# Exploring a minibinder for a Crp/Fnr family regulator

The target is a Crp/Fnr family transcriptional regulator from Aquificaceae.

Target sequence: MIREVSEEVYGFACKLFPFAPEEFKRDLSTRSQKVEIKAGTMLGFPGSQCQVSPIVISGSLKVYLLLESGRELLLYTIGSGETCMFTTISILKNLPYPAYAVAEVDTIGLIMDARTVREFFDRYPQWRNFVLEMIAKNLYGLLTMLNELLSKRVDKRLLRYLYEKSINSKVLRTTHEEIAKDIGTVREVISRLLKDLERDGVIELGRGEIKIKDMERLKRELSF

Starting binder sequence: GKLYKIEEAVYFFLPSPDTDFFEFLNMSPEEQSEMIFLLLFSSPSFIKTLVDSPIAKKKFEEIFFKGMSPEEAEKHRKRAEEKIEEYKEEQ

Folding the sequences together gives this model.
Amino acid sequence: MIREVSEEVYGFACKLFPFAPEEFKRDLSTRSQKVEIKAGTMLGFPGSQCQVSPIVISGSLKVYLLLESGRELLLYTIGSGETCMFTTISILKNLPYPAYAVAEVDTIGLIMDARTVREFFDRYPQWRNFVLEMIAKNLYGLLTMLNELLSKRVDKRLLRYLYEKSINSKVLRTTHEEIAKDIGTVREVISRLLKDLERDGVIELGRGEIKIKDMERLKRELSF
Amino acid sequence: GKLYKIEEAVYFFLPSPDTDFFEFLNMSPEEQSEMIFLLLFSSPSFIKTLVDSPIAKKKFEEIFFKGMSPEEAEKHRKRAEEKIEEYKEEQ
């Protein structure tokens, strides 16, 4: 059954896709439902299967992981004119949702069911481009965040490793490759970080050994 | 059109790919909660998440039982534990 076209939804479609064919904008308007989502409403949960996809008209949805410590790690937000990368991927590939999603503020959105999302992906180049642009934006953002976290996390793991290994002796007999294996990274990252510590006067690098030059500074960097 | 409000539940999932999402929006809150429960606990990946993460289980209970009477919440809690135990026995 064909649903009535809302002129408000059509107007939003024209704003979001100004150069798209009329058929696409009308079809989008017909198959979407405008909804209000109260701030704090949970919209996605890890392991669940997605059957609808949102486009935000106004407001913000937050997509995050819940760490073992209970802390939230923000992956990305979904603002006006945007859709959820993970929801779209979950629908198209029949994969479980990998994160939490919550309305950060009172949010107005357009909801499309999974059947419509798949049909639009098959039928409309404008929809495929919209989806691809959103995936690219969020994927590159996640890679940037991952590089930052791994550097900071590897930094702390290296400092702790050096401190613990030097409790009884300021000279560690080891290799950059062995350290990398022990703390879960690659040799090149360890070599870079050790050079930074040597430049800062915290350690001295030798053949197959590392001397701790400033134990008190090493302790301070661990944020006891 | 009619304006729909989403205030209390996770709405990403329905029990069947053929279920009309707009039909879901017109259900009573009790019917919506029942459908959401069935959707979530028909998913082995969702149940595995609850089994593997006590924090995730606590978060789910906090969200899903919000606004329920103590009697209704206890009924659903027992159903959830039964699904979790069924999952564990099948592993």

Every structure and binding effect described here is a computed prediction, not a measurement.

## Round 1: Binder position 10

The bottom line on V to G at position 10 is improved predicted binding. The starting design has no reliable placement on the target, whereas G10 makes a backbone hydrogen bond with target M42. Glycine's flexibility may let this loop line up with the target's main chain. This variant becomes the reference, the design that new mutations build on and are compared with.

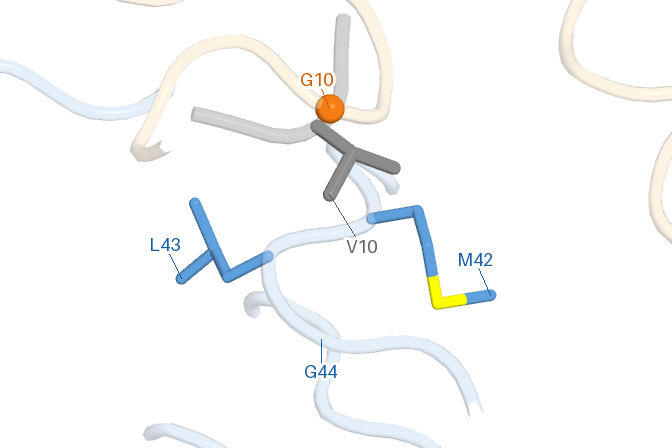
V to G at position 10, with the old side chain in gray, the new residue in orange, and target M42, L43 and G44 in blue. Only one of the repeated predictions is pictured each time, with dashes for its possible hydrogen bonds; only those that persist from model to model count as bonds in the text.

## Round 2: Binder position 39

For L to G at position 39, the predicted change in binding is a large increase. Neither residue, in the binder's second helix, keeps a lasting contact with the target, so the contacts leave the gain unexplained. The mutation is kept.

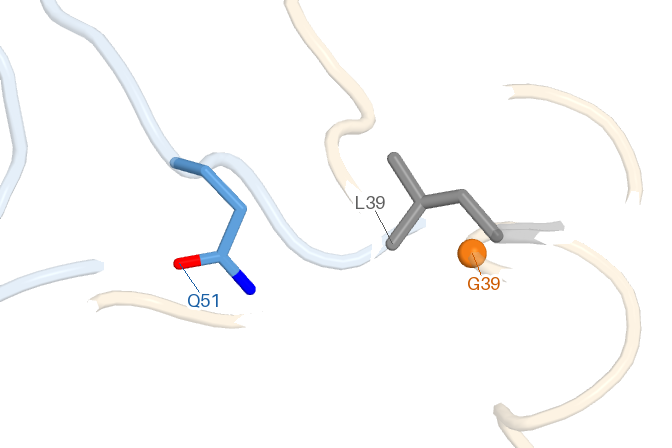
L to G at position 39, with target Q51.

## Round 3: Binder positions 16 and 59

The sequence with S to Q at position 16 and K to F at position 59 is predicted to bind far more loosely. In the reference, binder S16 only grazes target Q51, while K59, in the fourth helix, lies against target F45 and Y100. The variant cannot be placed reliably, and neither mutation can be blamed alone. Both are dropped.

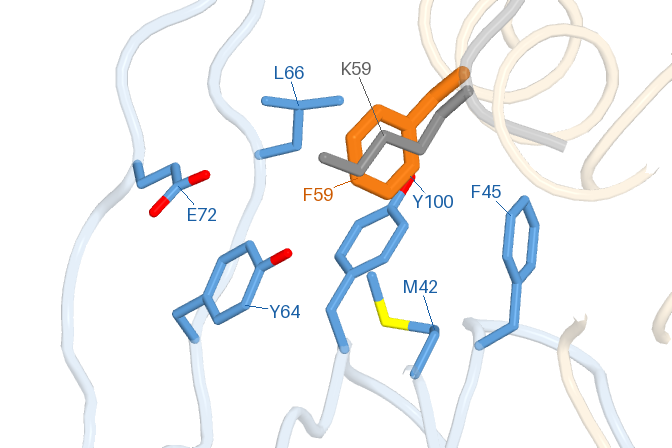
K to F at position 59, with target residues including F45, Y64, E72 and Y100.

## Round 4: Binder positions 2 and 45

Together, K to R at position 2 and S to A at position 45 leave predicted binding about the same. Binder R2 trades a faint touch on target Q33 for contact with E4. In the third helix, A45 still meets target G47 and P96 but lacks the hydroxyl that bonded to G47's backbone, suggesting that bond is dispensable. The reference stands.

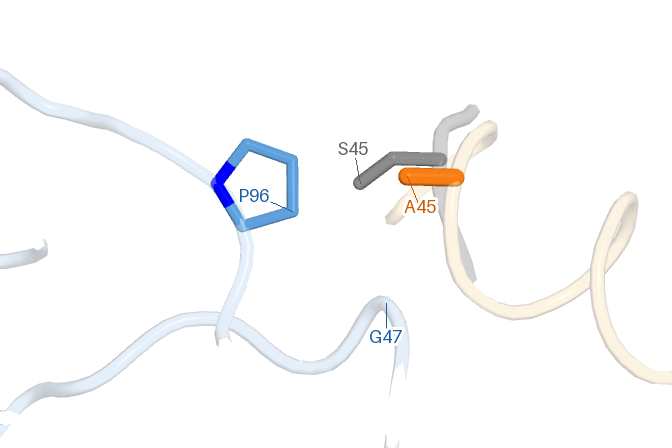
S to A at position 45, with target G47 and P96.

## Round 5: Binder position 21

For F to L at position 21, the computed change in binding is negligible. This first-helix residue keeps target I111 while exchanging V52 for M112 and D113, so a smaller hydrophobic side chain seems to serve equally well. The reference is unchanged.

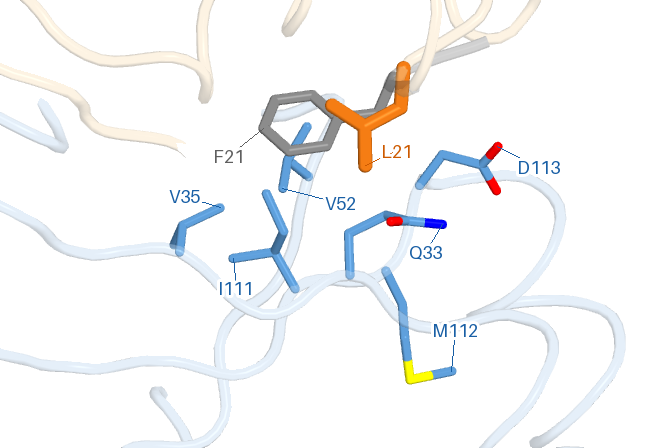
F to L at position 21, with target residues including V52, I111, M112 and D113.

## Round 6: Binder positions 21 and 22

The sequence with F to L at position 21 and F to E at position 22 is predicted to bind more tightly. Binder F22 rests against target R3 and Q33, whereas the negatively charged E22 forms a salt bridge with that arginine. Binder Y4 and F12 also gain backbone hydrogen bonds, though I6 and T49 lose bonds to the target's backbone.

Since L21 alone makes little difference, the gain probably comes from E22, at least in L21's company. Both join the reference.

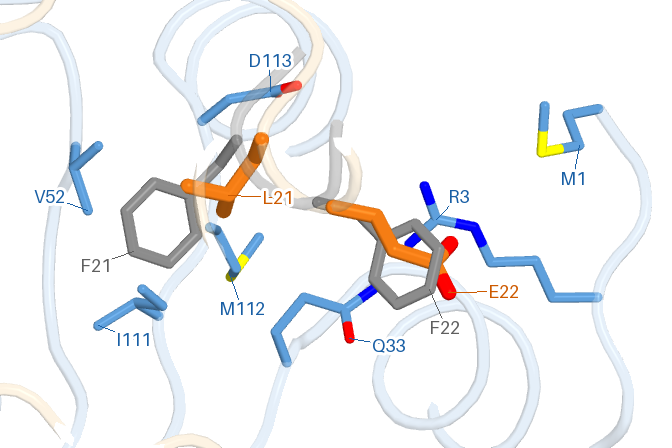
F to L at position 21 and F to E at position 22, with target residues including R3, Q33 and I111.

## Round 7: Binder position 63

The upshot of I to V at position 63 is essentially unaffected predicted binding. The shorter side chain, in the fourth helix, keeps target M42 but no longer reaches F45, apparently at little cost. The reference keeps I63.

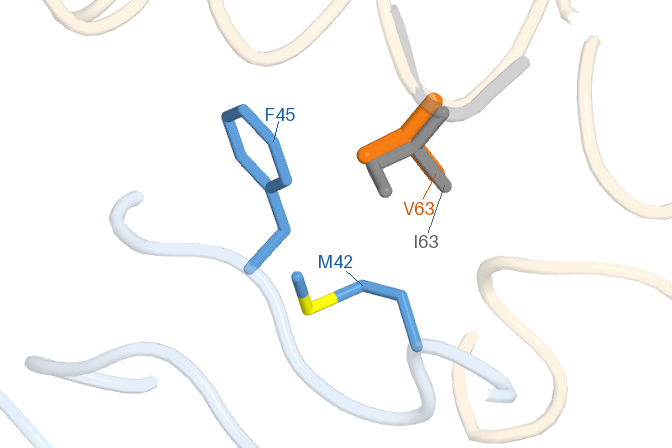
I to V at position 63, with target M42 and F45.

## Round 8: Binder positions 16 and 46

With S to A at position 16 and F to L at position 46, predicted binding decreases. Binder position 16 still just brushes target Q51. In the third helix, L46 preserves the contacts with target G47 and S48 and adds F45. The cost may lie elsewhere, as binder F13 and L14 lose target Q49 and V52, respectively. Neither mutation is kept.

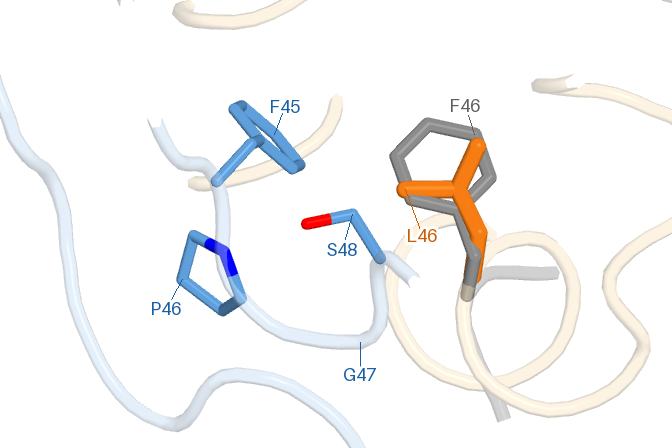
F to L at position 46, with target F45 through S48.

## Round 9: Binder positions 2 and 64

The sequence with K to R at position 2 and F to L at position 64 is expected to bind more loosely. Binder K2 skims target K34 and binder F64 leans on target F45, but neither replacement holds a contact. Losing the contact between two aromatic rings is a plausible cause, though L64 is not tested alone. The reference stays.

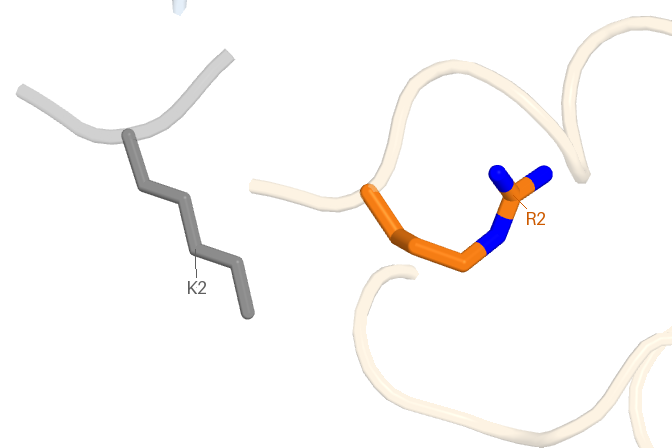
K to R at position 2, with the old binder overlaid on the new pose and no target residue near enough to draw.

## Round 10: Binder position 4

The bottom line on Y to F at position 4 is poorer predicted binding. Binder Y4 sits in a strand, making backbone hydrogen bonds with target K34 and E36. With F4 these vanish, as do backbone bonds from binder I6 and G10. The strand pairing seems to loosen, though the contacts do not show why this small change would disturb it. The mutation is dropped.

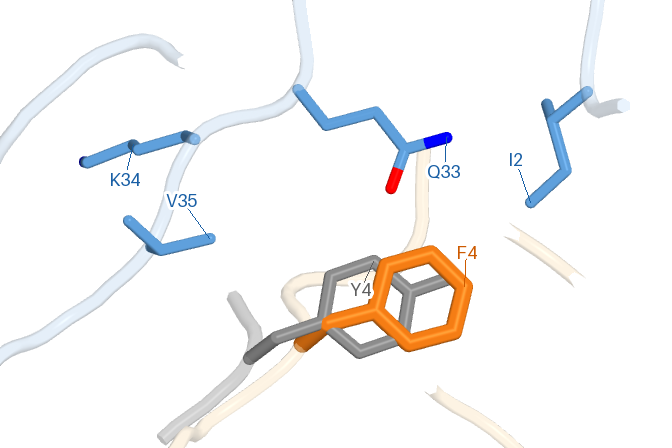
Y to F at position 4, with target I2, Q33, K34 and V35.

## Round 11: Binder positions 11 and 63

For Y to I at position 11 and I to A at position 63, the predicted change in binding is an increase. Binder Y11 hardly reaches target L43 and V52, whereas I11 nestles against L43 and hydrogen-bonds to its backbone. Isoleucine favors extended backbones, which may suit this loop.

Binder A63 still meets target M42 and F45 despite its small size, and binder K59 gains a hydrogen bond to target Y64. The credit cannot be divided, and both mutations enter the reference.

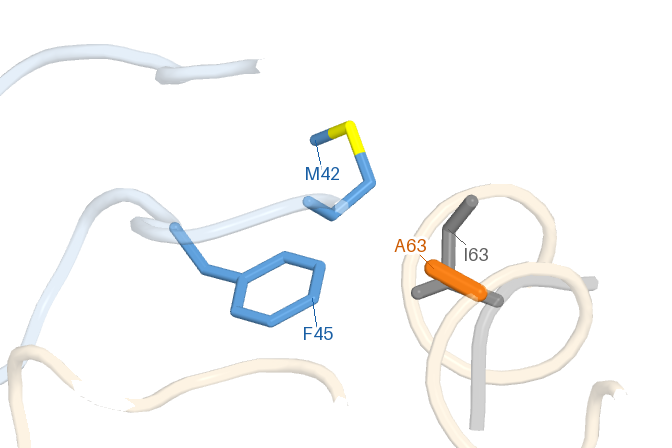
I to A at position 63, with target M42 and F45.

## Round 12: Binder position 21

The sequence with L to V at position 21 is predicted to bind about as tightly as the reference. Valine gives up target M112 but keeps I111 and D113, again suggesting that this patch accepts hydrophobic side chains of several sizes. Binder L21 stays.

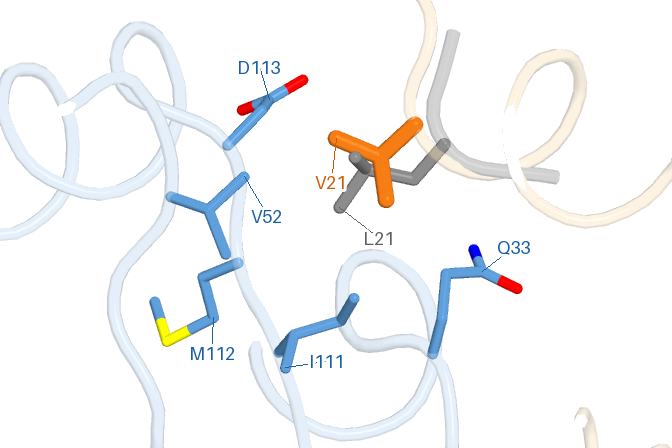
L to V at position 21, with target residues including I111, M112 and D113.

## Round 13: Binder positions 10 and 14

The net result of G to F at position 10 and L to N at position 14 is poorer modelled binding. Binder F10 keeps the backbone bond and adds packing against target M42 and F45, but its neighbor I11 loses the bond to target L43. Polar N14 only skims target V52, where leucine makes hydrophobic contact. Either loss could outweigh the added packing, and both mutations are discarded.

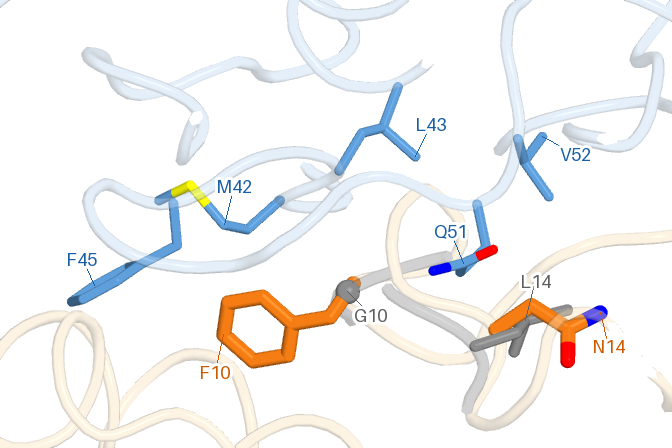
G to F at position 10 and L to N at position 14, with target M42, L43, F45, Q51 and V52.

## Round 14: Binder positions 46 and 60

With F to W at position 46 and F to I at position 60, predicted binding falls sharply. Binder W46 keeps the backbone bond to target G47 but shifts its packing from target G47 and S48 to F45. Binder I60 still touches target F45, now without an aromatic ring. Reshaping both side chains may spoil the fit around this target loop, although the contacts hardly explain so large a drop. The reference holds.

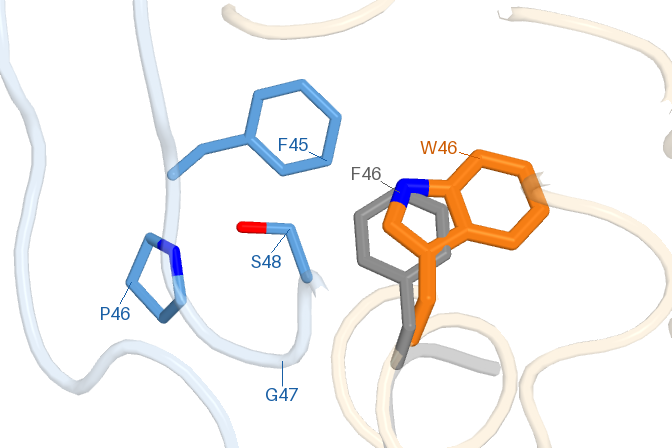
F to W at position 46, with target F45 through S48.

## Round 15: Binder position 22

The sequence with E to S at position 22 is expected to bind with much the same strength. Both residues merely graze target Q33. The salt bridge to target R3 is no longer a steady feature of the reference, so the charge appears optional here. Binder E22 remains.

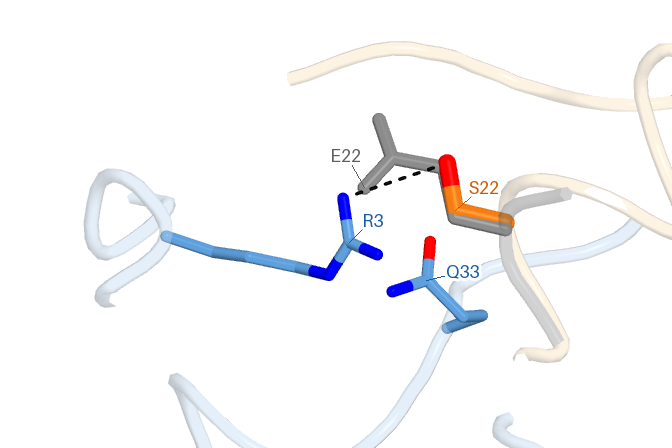
E to S at position 22, with target R3 and Q33.

## Round 16: Binder position 4

On balance, Y to V at position 4 leaves predicted binding unaffected. Valine, well suited to strands, keeps the backbone bond with target E36 while losing the one with K34. The reference retains Y4.

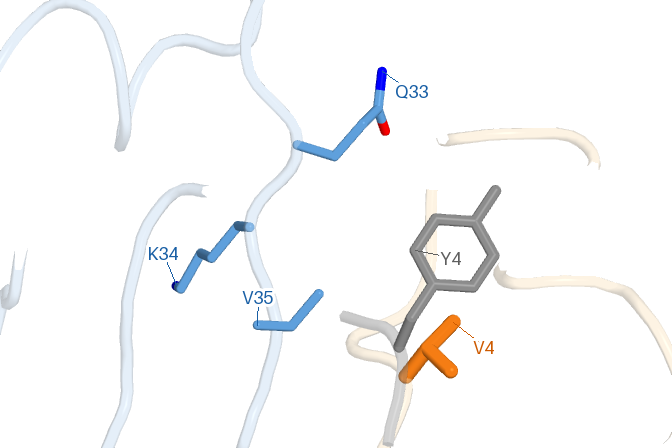
Y to V at position 4, with target Q33, K34 and V35.

## Round 17: Binder position 4

For Y to R at position 4, computed binding shows no clear change. Arginine also keeps the backbone bond with target E36 and loses the one with K34, suggesting that staying paired matters more than side-chain chemistry. The mutation is not adopted.

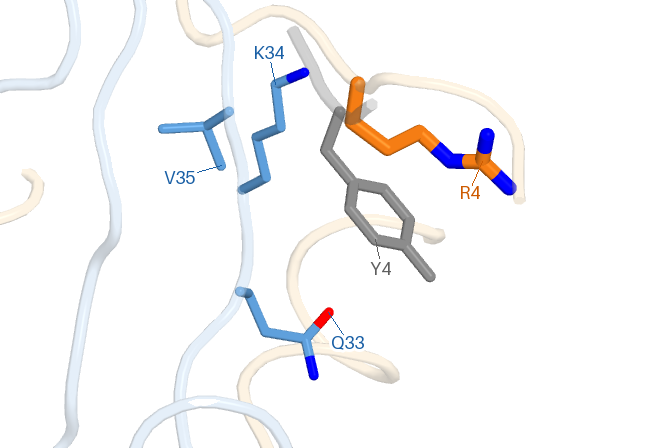
Y to R at position 4, with target Q33, K34 and V35.

## Round 18: Binder positions 46 and 56

The sequence with F to L at position 46 and A to I at position 56 is predicted to bind more loosely. Binder L46 retains target G47 and S48. Binder position 56 moves from a light touch on target Y100 to packing against P46, while binder K59 loses its hydrogen bond to target Y64. Added bulk may nudge the fourth helix, but L46 could also be responsible. Neither is kept.

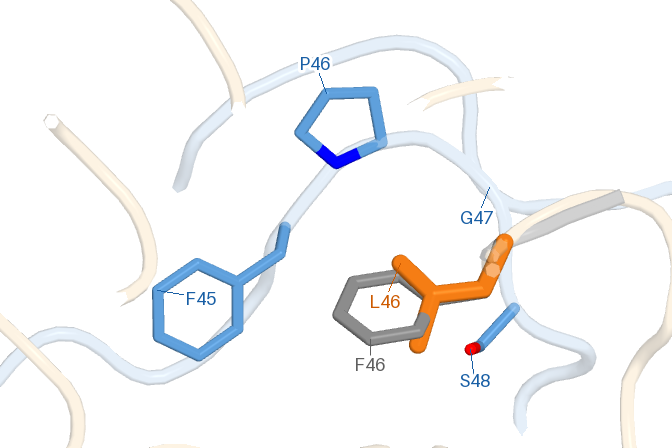
F to L at position 46, with target F45 through S48.

## What the predictions favor

The best design comes from round 11 and is predicted to bind far better than the start. Its changed residues are G10, I11, L21, E22, G39 and A63.

Final binder sequence: GKLYKIEEAGIFFLPSPDTDLEEFLNMSPEEQSEMIFLGLFSSPSFIKTLVDSPIAKKKFEEAFFKGMSPEEAEKHRKRAEEKIEEYKEEQ

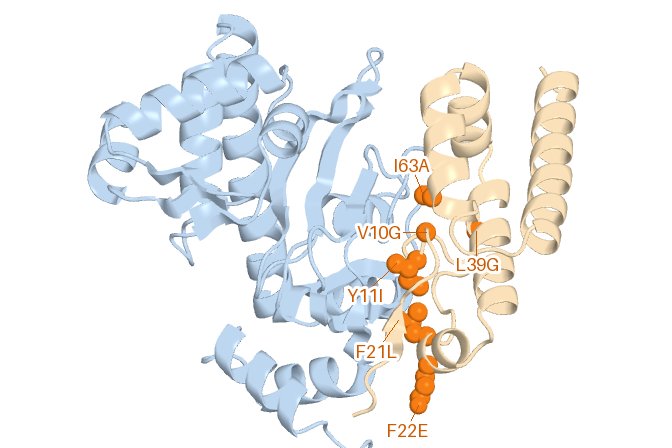
The final complex, with the target in pale blue, the binder in pale orange and side chains that differ from the start as orange spheres.

The predictions favor a binder that pairs its backbone with the target's: binder positions 4 and 6 with target K34 and E36, and binder positions 10 to 12 with target M42, L43, Q51 and V52. Glycine suits position 10, followed by hydrophobic I11, F12, F13 and L14, whose two rings pack broadly around target G44, C50 and Y97. Glycine is also strongly favored over leucine at binder position 39, for unclear reasons.

Around target F45 through S48, the favored binder keeps phenylalanines at positions 46, 60 and 64, with alanine sufficient at 63. Binder K59 lies along target M42, L66 and Y100 and offers its charged tip to Y64 and E72. Binder position 21 accepts several hydrophobic sizes, 22 takes glutamate or serine, and 4 takes tyrosine, valine or arginine.

The predictions disfavor phenylalanine at binder position 4. On the less certain evidence of paired mutations, they also argue against bulk at 10 or 56, a polar residue at 14, and replacing binder F46, K59, F60 or F64.